A glutamate set among the mostly nonpolar side chains of a helix is the landmark of this site on a bacterial SirA-like protein. The binder is an antibody Fv, with chains VH and VL.

Target sequence: MNSRSEPNAKFDGGETGCGELLLDLLLFMRQQPADAVVEVRALDAGAPLEIPAWCRLTKHELISMDHPLYIIKKPDQNGNSNE

Starting design: VH: EVQLQESGPSLVKPSQTLSLTCSVTGDSSTSSSWSWIRKFPGNKLEYMGYILFFGVTNYHPSLKSRISITRDTSKNQHYLQLSSVTTEDTATYYCANIGLEYWGEGTLVTVSA VL: DIVLTQSPATLSVTPGDSVSLSCRASQSINKNLHWYQQKSHESPRLLIKYAKILASGIPSRFSGSGSGTDFTLSINSVETEDFGMYFCQQLGYEPITFGGGTKLEIK

In silico complex, binder last:
Amino acid sequence: MNSRSEPNAKFDGGETGCGELLLDLLLFMRQQPADAVVEVRALDAGAPLEIPAWCRLTKHELISMDHPLYIIKKPDQNGNSNE
Amino acid sequence: EVQLQESGPSLVKPSQTLSLTCSVTGDSSTSSSWSWIRKFPGNKLEYMGYILFFGVTNYHPSLKSRISITRDTSKNQHYLQLSSVTTEDTATYYCANIGLEYWGEGTLVTVSA
Amino acid sequence: DIVLTQSPATLSVTPGDSVSLSCRASQSINKNLHWYQQKSHESPRLLIKYAKILASGIPSRFSGSGSGTDFTLSINSVETEDFGMYFCQQLGYEPITFGGGTKLEIK
Repeated sequence: MNSRSEPNAKFDGGETGCGELLLDLLLFMRQQPADAVVEVRALDAGAPLEIPAWCRLTKHELISMDHPLYIIKKPDQNGNSNE
Repeated sequence: EVQLQESGPSLVKPSQTLSLTCSVTGDSSTSSSWSWIRKFPGNKLEYMGYILFFGVTNYHPSLKSRISITRDTSKNQHYLQLSSVTTEDTATYYCANIGLEYWGEGTLVTVSA
Repeated sequence: DIVLTQSPATLSVTPGDSVSLSCRASQSINKNLHWYQQKSHESPRLLIKYAKILASGIPSRFSGSGSGTDFTLSINSVETEDFGMYFCQQLGYEPITFGGGTKLEIK
């Protein structure tokens, strides 16, 4: 994980506005396998509030936040995240 | 470019509910997240809360029992309701996008008997 | 809650002076700090994003520095239009908080 914490997939939200960003992210993450680690790029100024709130709502783990990059992990089938 | 404008009463009596509207123009996106901020006399700013695109809200803990932020995407408007106001709620109220890049002009609301 | 302490409370200067305004966070917020200017009867205007990125349309005499807990807004050669209130704001942790402000006034 640590030295090889390469994401399983990347999502580029670009400059997309906050509402559209979160919908696009939701749809993207639904296609990912359980426990997938995804790098999210979000240039929107609200992303530091939106991405963490989205993670709490959807039970995804926010592994790191360094705007504009966010590393998140999809919960397993039981909705568990180890964070 | 986004433009925001607050509207509502400038005078509210104690114990009543303060209701404000923010009208948004110049934004072609219908899926946006919005904030409310107020500035008290003495230049103290307080972030009141936000509403996300899905309608999920988050509020300042000191306001959680009294505040409601809602929206009507068909009108490009979002709303602030603050119940049980006291004179300590006298402030200039601003709406803004969630990133606080674009602010409305602000509207002074005085709570007085 | 993260407390942002701005100093000095008031700064009196002559146009042409260069000044630095301080904002200190009660815990590390990395680079998640914005600076705003608010003149009398106006809404806040974003100056600096993420500690050091100049917002669109802001003159280059404004700059920001710092990371972690200590942040500085610098104005090189203050102009008469720069007098007013300056606020720092963090968005690294909820609730979002603002500093108490620094008033920049003419000497």

Structures and binding changes alike are the predictions of a computational model, not observations. Numbering is sequential along each chain, and residues without VH or VL belong to the target.

At the start, VH Ser33 hydrogen-bonds to that glutamate, Glu50. VH Ile98, VL Glu94 and VL Ile96 gather around Leu49, and VL Glu94 also forms a salt bridge with Arg56. VH Phe53 and VH Phe54 cover a leucine-rich patch. Each trial alters the incumbent, the best design so far.

What follows from VH N58E in CDR-H2 with VL L91F in CDR-L3? The modelled interface holds about level, and the starting design stays. VH Glu58 only grazes Arg56, as the asparagine did, so the new charge yields no salt bridge. VL Phe91 takes over the leucine's contact with Pro48, and VH Tyr50 gains one with Ala53, to no net benefit.

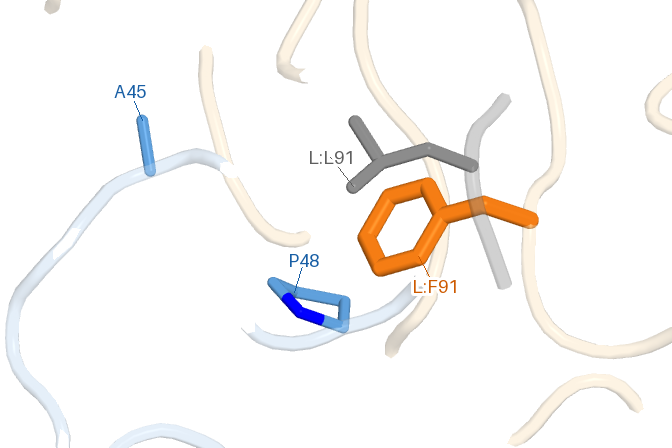
VL L91F near Ala45 and Pro48, with the old side chain gray, the new one orange and target residues blue. Here and below, any dashes link polar atoms that lie close in one sampled model; a bond that most other predictions lack is treated as absent in the text.

How do VL I29V and VL I96V fare? The modelled interface improves, and both are carried forward. VL position 29, in CDR-L1, has no lasting contact with either side chain. In CDR-L3, the shorter VL Val96 still meets Leu49, which VL Leu91 now reaches too. Losing a carbon may let the loop fit Leu49 more closely, though the substitutions are not tested apart.

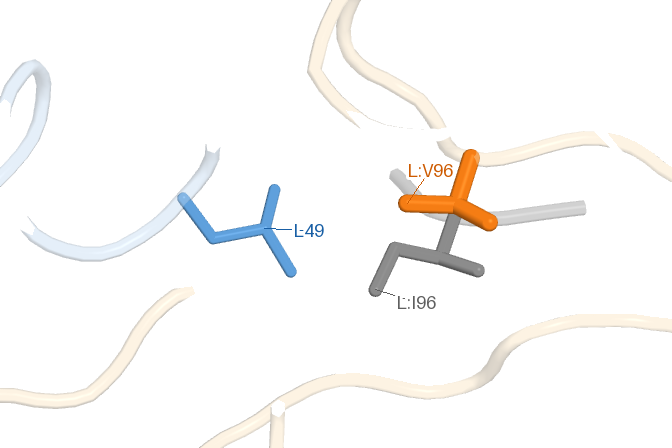
VL I96V beside the target's Leu49.

What about VH S32I, VH Y50W and VL V96G together? The modelled interface deteriorates sharply, and no reliable pose emerges. In the incumbent, VH Ser32 skims Cys18 and Gly19, VH Tyr50 and VL Val96 lie against Leu49, and the tyrosine hydrogen-bonds to Arg56. Tryptophan lacks that hydroxyl and glycine has no side chain to pack, either of which could matter.

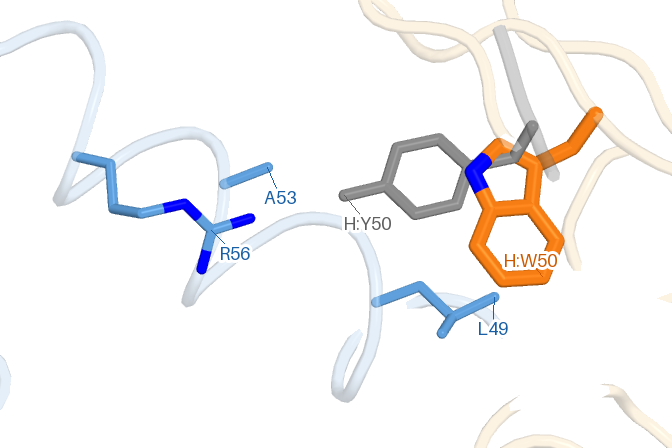
VH Y50W with Leu49, Ala53 and Arg56.

What happens with VH T30W in CDR-H1 and VH L52Y in CDR-H2? The modelled interface deteriorates severely, leaving the binder's placement uncertain. VH Thr30 has no regular target partner, while VH Leu52 sits just within reach of Glu50 and Ala53. An aromatic ring may be too large that close to the helix.

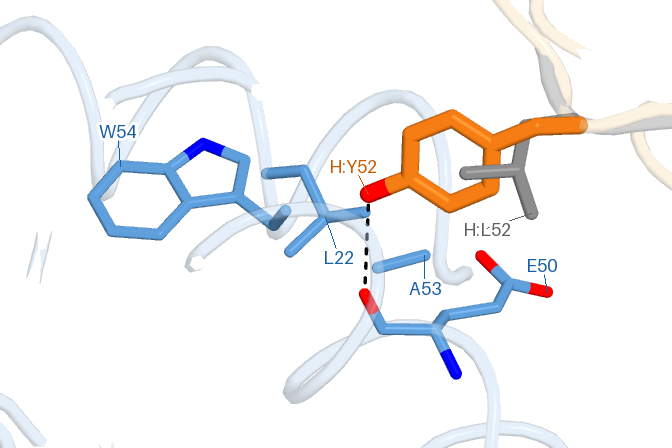
VH L52Y among Leu22, Glu50, Ala53 and Trp54.

Where do VH E101D and VL G92A lead? The modelled interface deteriorates. In CDR-H3, VH Glu101 rests on Ala45, which the shorter aspartate scarcely reaches. In CDR-L3, VL Ala92 keeps the glycine's faint contact with Met65 but loses those with Pro48 and Leu49. A new contact between VH Phe54 and Trp54 does not compensate, and the incumbent stays.

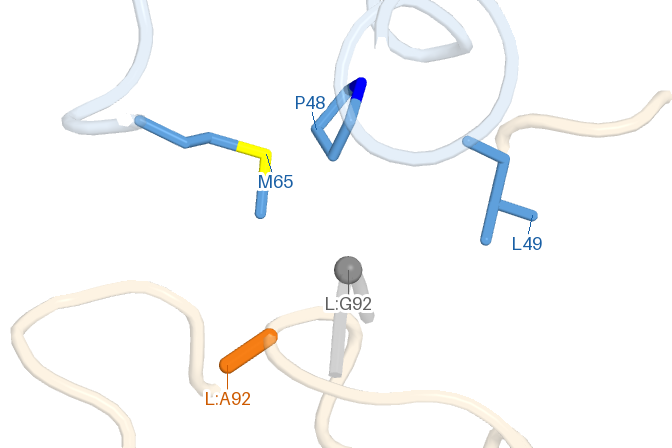
VL G92A near Pro48, Leu49 and Met65.

What is the effect of VH S32A with VL E94S? This pair makes the modelled interface deteriorate. VL Ser94, short and neutral, gives up both the Arg56 salt bridge and the packing against Leu49, while VH Ala32 loses the serine's light contacts. VH Tyr50 no longer hydrogen-bonds to Arg56, VH Ile98 leaves Glu50, and VL Tyr50 leaves Pro48. These losses appear to outweigh new packing by VH Leu52 and VH Phe53.

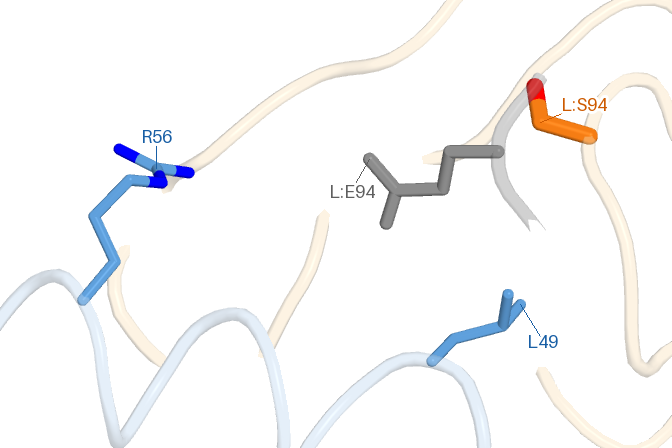
VL E94S with Leu49 and Arg56.

How does the design respond to VH S31T, VH L52T and VL L91N? Its modelled interface improves, making this the incumbent. The threonines keep their predecessors' light contacts, VH Thr31 with Cys18 and VH Thr52 with Glu50 and Ala53. VL Asn91 holds Pro48 but releases Leu49. Meanwhile VH Phe53 gains Leu23 and VH Val56 gains Ala53, so CDR-H2 may be settling closer, though no single substitution can take the credit.

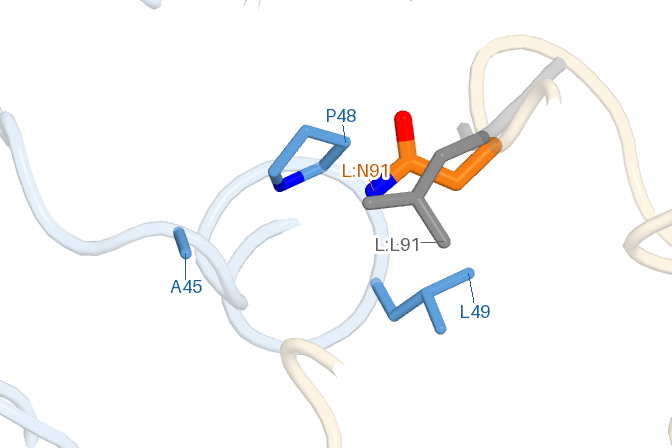
VL L91N beside Ala45, Pro48 and Leu49.

What do VH S32W and VL E94Y bring? A large deterioration of the modelled interface. Neither ring finds a stable partner, so the light contacts of VH Ser32 vanish along with the hold of VL Glu94 on Leu49 and Arg56. Tyrosine, like serine, cannot supply the negative charge, although both trials also alter VH position 32.

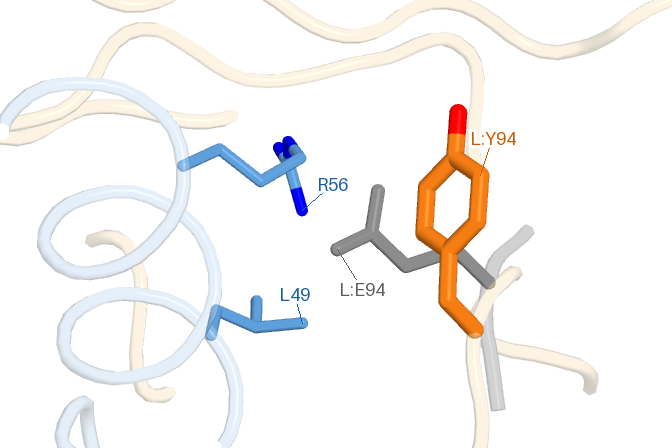
VL E94Y with Leu49 and Arg56.

What if VH Y50L is paired with VH G99Y? The modelled interface deteriorates greatly, with no trustworthy pose to inspect. Leucine cannot make the hydrogen bond that VH Tyr50 offers Arg56. VH Gly99, in CDR-H3, lies close to Ala45 and Gly46, where a ring may not fit.

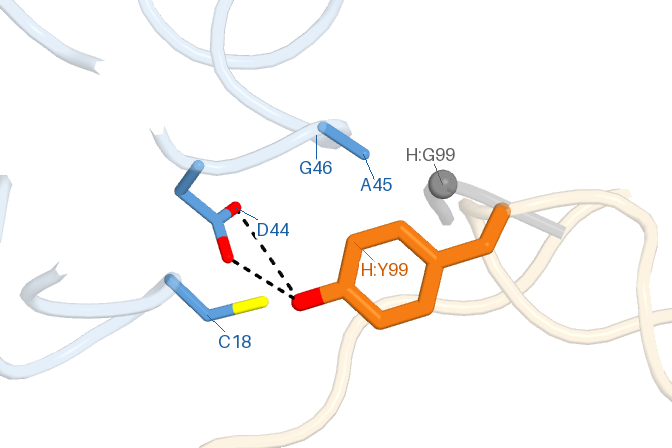
VH G99Y near Cys18, Asp44, Ala45 and Gly46.

How do VL G92A and VL V96I work out in CDR-L3? Together they cause the modelled interface to deteriorate. Locally little changes: VL Ala92 still brushes Met65, and VL Ile96 still meets Leu49. However, VL Glu94 loses its salt bridge, and VL Tyr50 loses its packing with Pro48 and its hydrogen bond to the Ala45 backbone. Small additions of bulk may be shifting how VL sits.

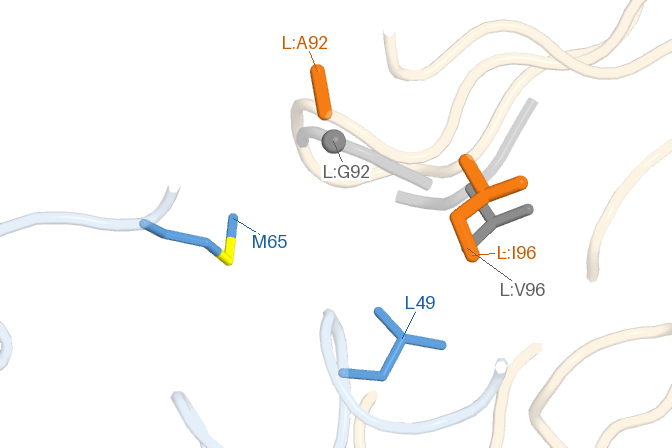
VL V96I and VL G92A with Leu49 and Met65.

What comes of VH S33Y, VH V56Y and VL N91F? The modelled interface deteriorates steeply, and the binder cannot be placed with confidence. Rings replace the serine that bonds to Glu50, the valine against Ala53 and Leu57, and the asparagine on Pro48. Since VL Phe91 is tolerated in an earlier trial, suspicion falls mainly on crowding in VH.

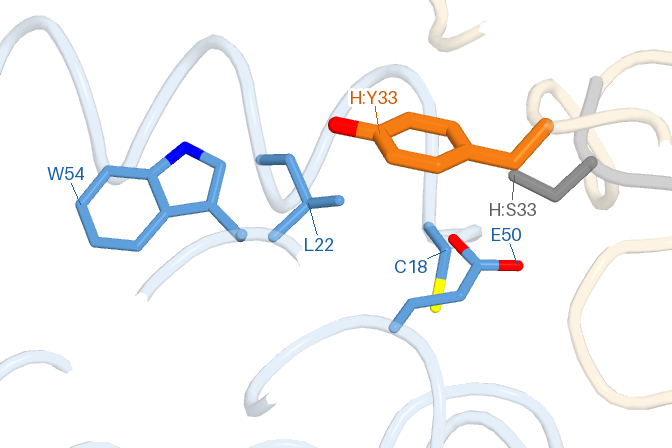
VH S33Y among Cys18, Leu22, Glu50 and Trp54.

And VH N58G with VL N91T and VL Y93N? The modelled interface improves, and all three join the incumbent. VL Thr91 stays on Pro48, VH Gly58 drops a marginal contact with Arg56, and VL position 93 remains unengaged. Elsewhere, VH Phe53 gains a backbone hydrogen bond to Glu50, and VH Glu101 is no longer close to the like-charged Asp44. Those changes may outweigh the loss of hydrogen bonds from VL Tyr50 to Ala45 and His67.

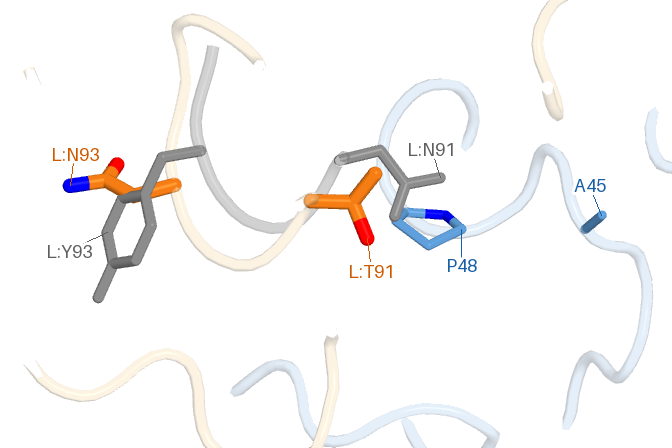
VL N91T and VL Y93N, shown with Ala45 and Pro48.

What results from VH S33R, VH F53H and VL N30K? The modelled interface deteriorates heavily, and its geometry becomes uncertain. Arginine complements Glu50 in charge but is probably too long for the space VH Ser33 occupies. Histidine offers Gly19 and Leu23 a more polar face than phenylalanine does. VL Asn30 only skirts Met65 and Asp66, so the lysine's part is unclear.

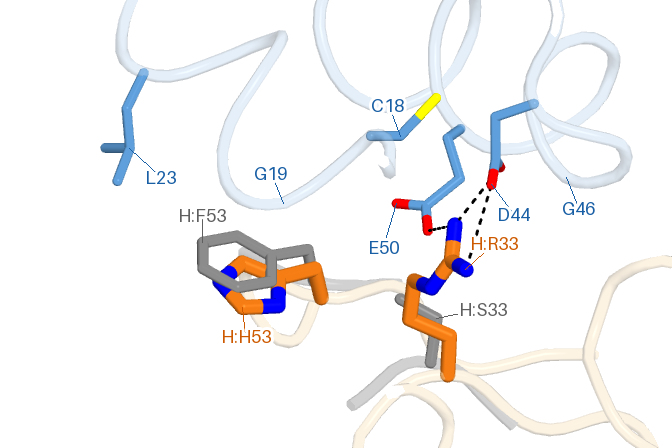
VH S33R and VH F53H with Cys18, Gly19, Leu23, Asp44, Gly46 and Glu50.

How about VL Y50M in CDR-L2 with VL T91D in CDR-L3? Here the modelled interface improves, and both are kept. VL Met50 retains the tyrosine's contact with His67 but not with Pro48, while VL Asp91 lies on Pro48 as the threonine did. The contacts do not explain the gain.

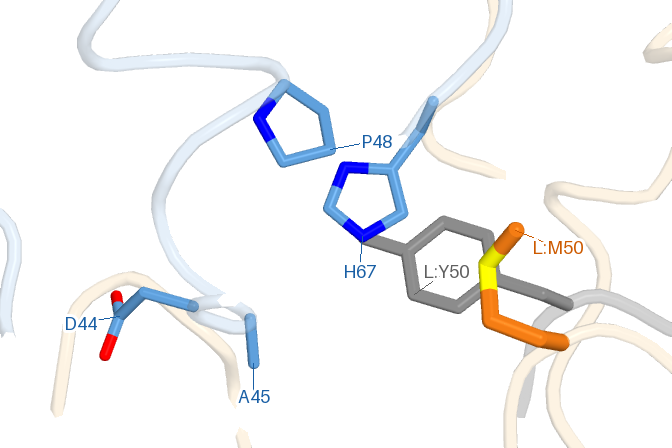
VL Y50M near Asp44, Ala45, Pro48 and His67.

What do VH Y50R and VH F53Y do in CDR-H2? The modelled interface deteriorates by a wide margin. VH Tyr53 preserves the phenylalanine's contacts, but VH Arg50 only brushes Leu49 and Ala53 and makes no hydrogen bond to Arg56. The arginine is the likelier cause, as it also brings positive charge near the target's own.

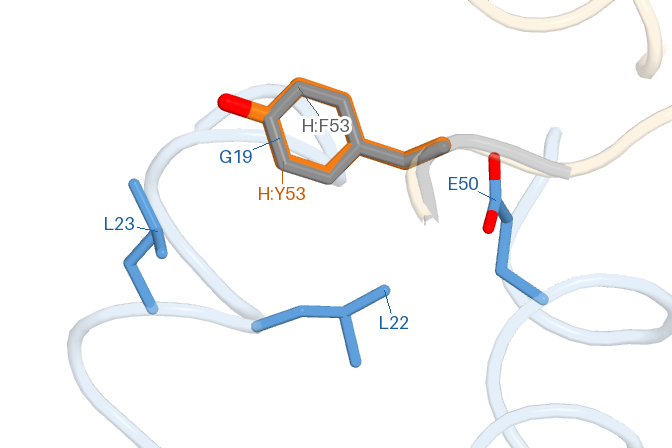
VH F53Y with Gly19, Leu22, Leu23 and Glu50.

Where does VH I98Y with VL G92T leave the design? Its modelled interface deteriorates drastically, with no dependable pose. VH Ile98 fits against Leu49 and Glu50 at the center of the site, where tyrosine may be too bulky. VL Gly92, near Met65, may need to stay small, which would also fit the trials with alanine there.

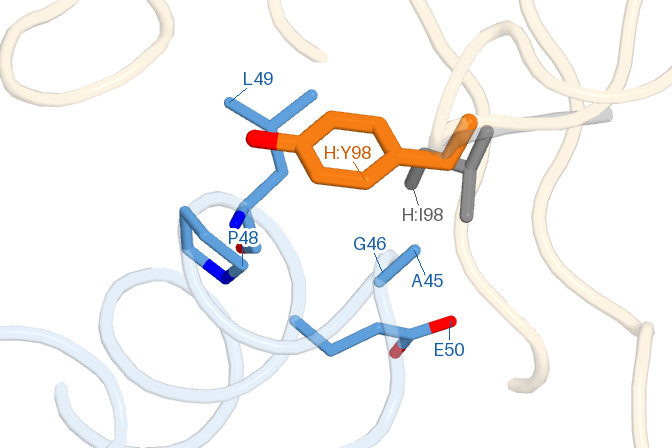
VH I98Y, laid onto the incumbent's pose, with Ala45, Gly46, Pro48, Leu49 and Glu50.

What happens with VH S33T and VH V56T? The modelled interface deteriorates sharply, and no pose is convincing. At VH position 33, threonine keeps a hydroxyl but adds a methyl group that could disturb the bond to Glu50. At VH position 56, it keeps valine's shape but would present a polar group to Ala53 and Leu57. Either could be responsible.

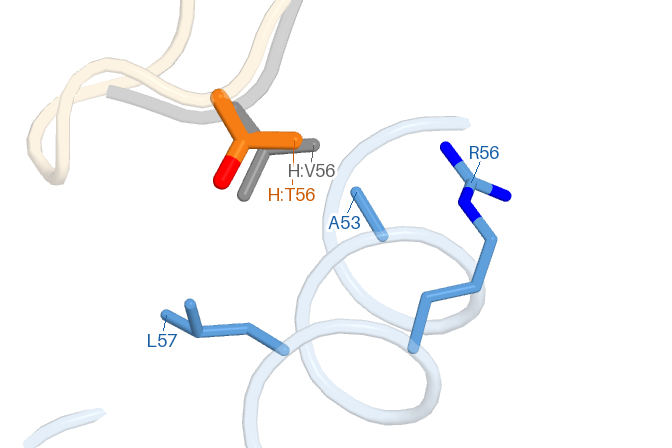
VH V56T, laid onto the incumbent's pose, with Ala53, Arg56 and Leu57.

The best design overall is the incumbent formed by VL Y50M and VL T91D, and its predicted interface is confident and far better than the starting one. Relative to the start, it carries S31T, L52T and N58G in VH, and I29V, Y50M, L91D, Y93N and I96V in VL.

Final design: VH: EVQLQESGPSLVKPSQTLSLTCSVTGDSSTTSSWSWIRKFPGNKLEYMGYITFFGVTGYHPSLKSRISITRDTSKNQHYLQLSSVTTEDTATYYCANIGLEYWGEGTLVTVSA VL: DIVLTQSPATLSVTPGDSVSLSCRASQSVNKNLHWYQQKSHESPRLLIKMAKILASGIPSRFSGSGSGTDFTLSINSVETEDFGMYFCQQDGNEPVTFGGGTKLEIK

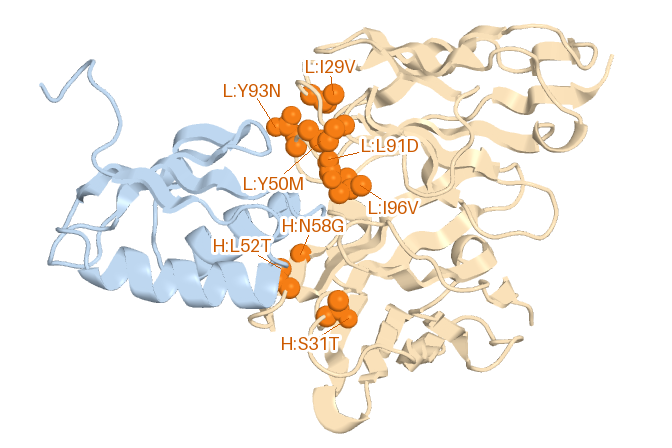
The whole final complex, with the target pale blue, the binder pale orange and side chains that differ from the start as orange spheres.

The predictions favor a binder that fits closely around Leu49, Glu50 and Arg56. Glu50 takes hydrogen bonds from the small VH Ser33 and the backbone of VH Phe53. Arg56 pairs with an acid at VL Glu94 and a hydroxyl at VH Tyr50, and both residues help VH Ile98 and VL Val96 enclose Leu49. The patch of Leu22, Leu23, Ala53, Trp54 and Leu57 suits the nonpolar VH Phe53, VH Phe54 and VH Val56.

There is more freedom toward Pro48 and His67, where the favored designs have a small polar residue at VL position 91 and accept methionine at VL position 50. Because the substitutions come in groups, these preferences remain inferences. The predictions favor keeping glycine at VL position 92 and avoiding aromatic bulk at VH positions 32, 33, 52, 98 and 99, polar groups against the leucine patch, and any loss of the partners of Arg56.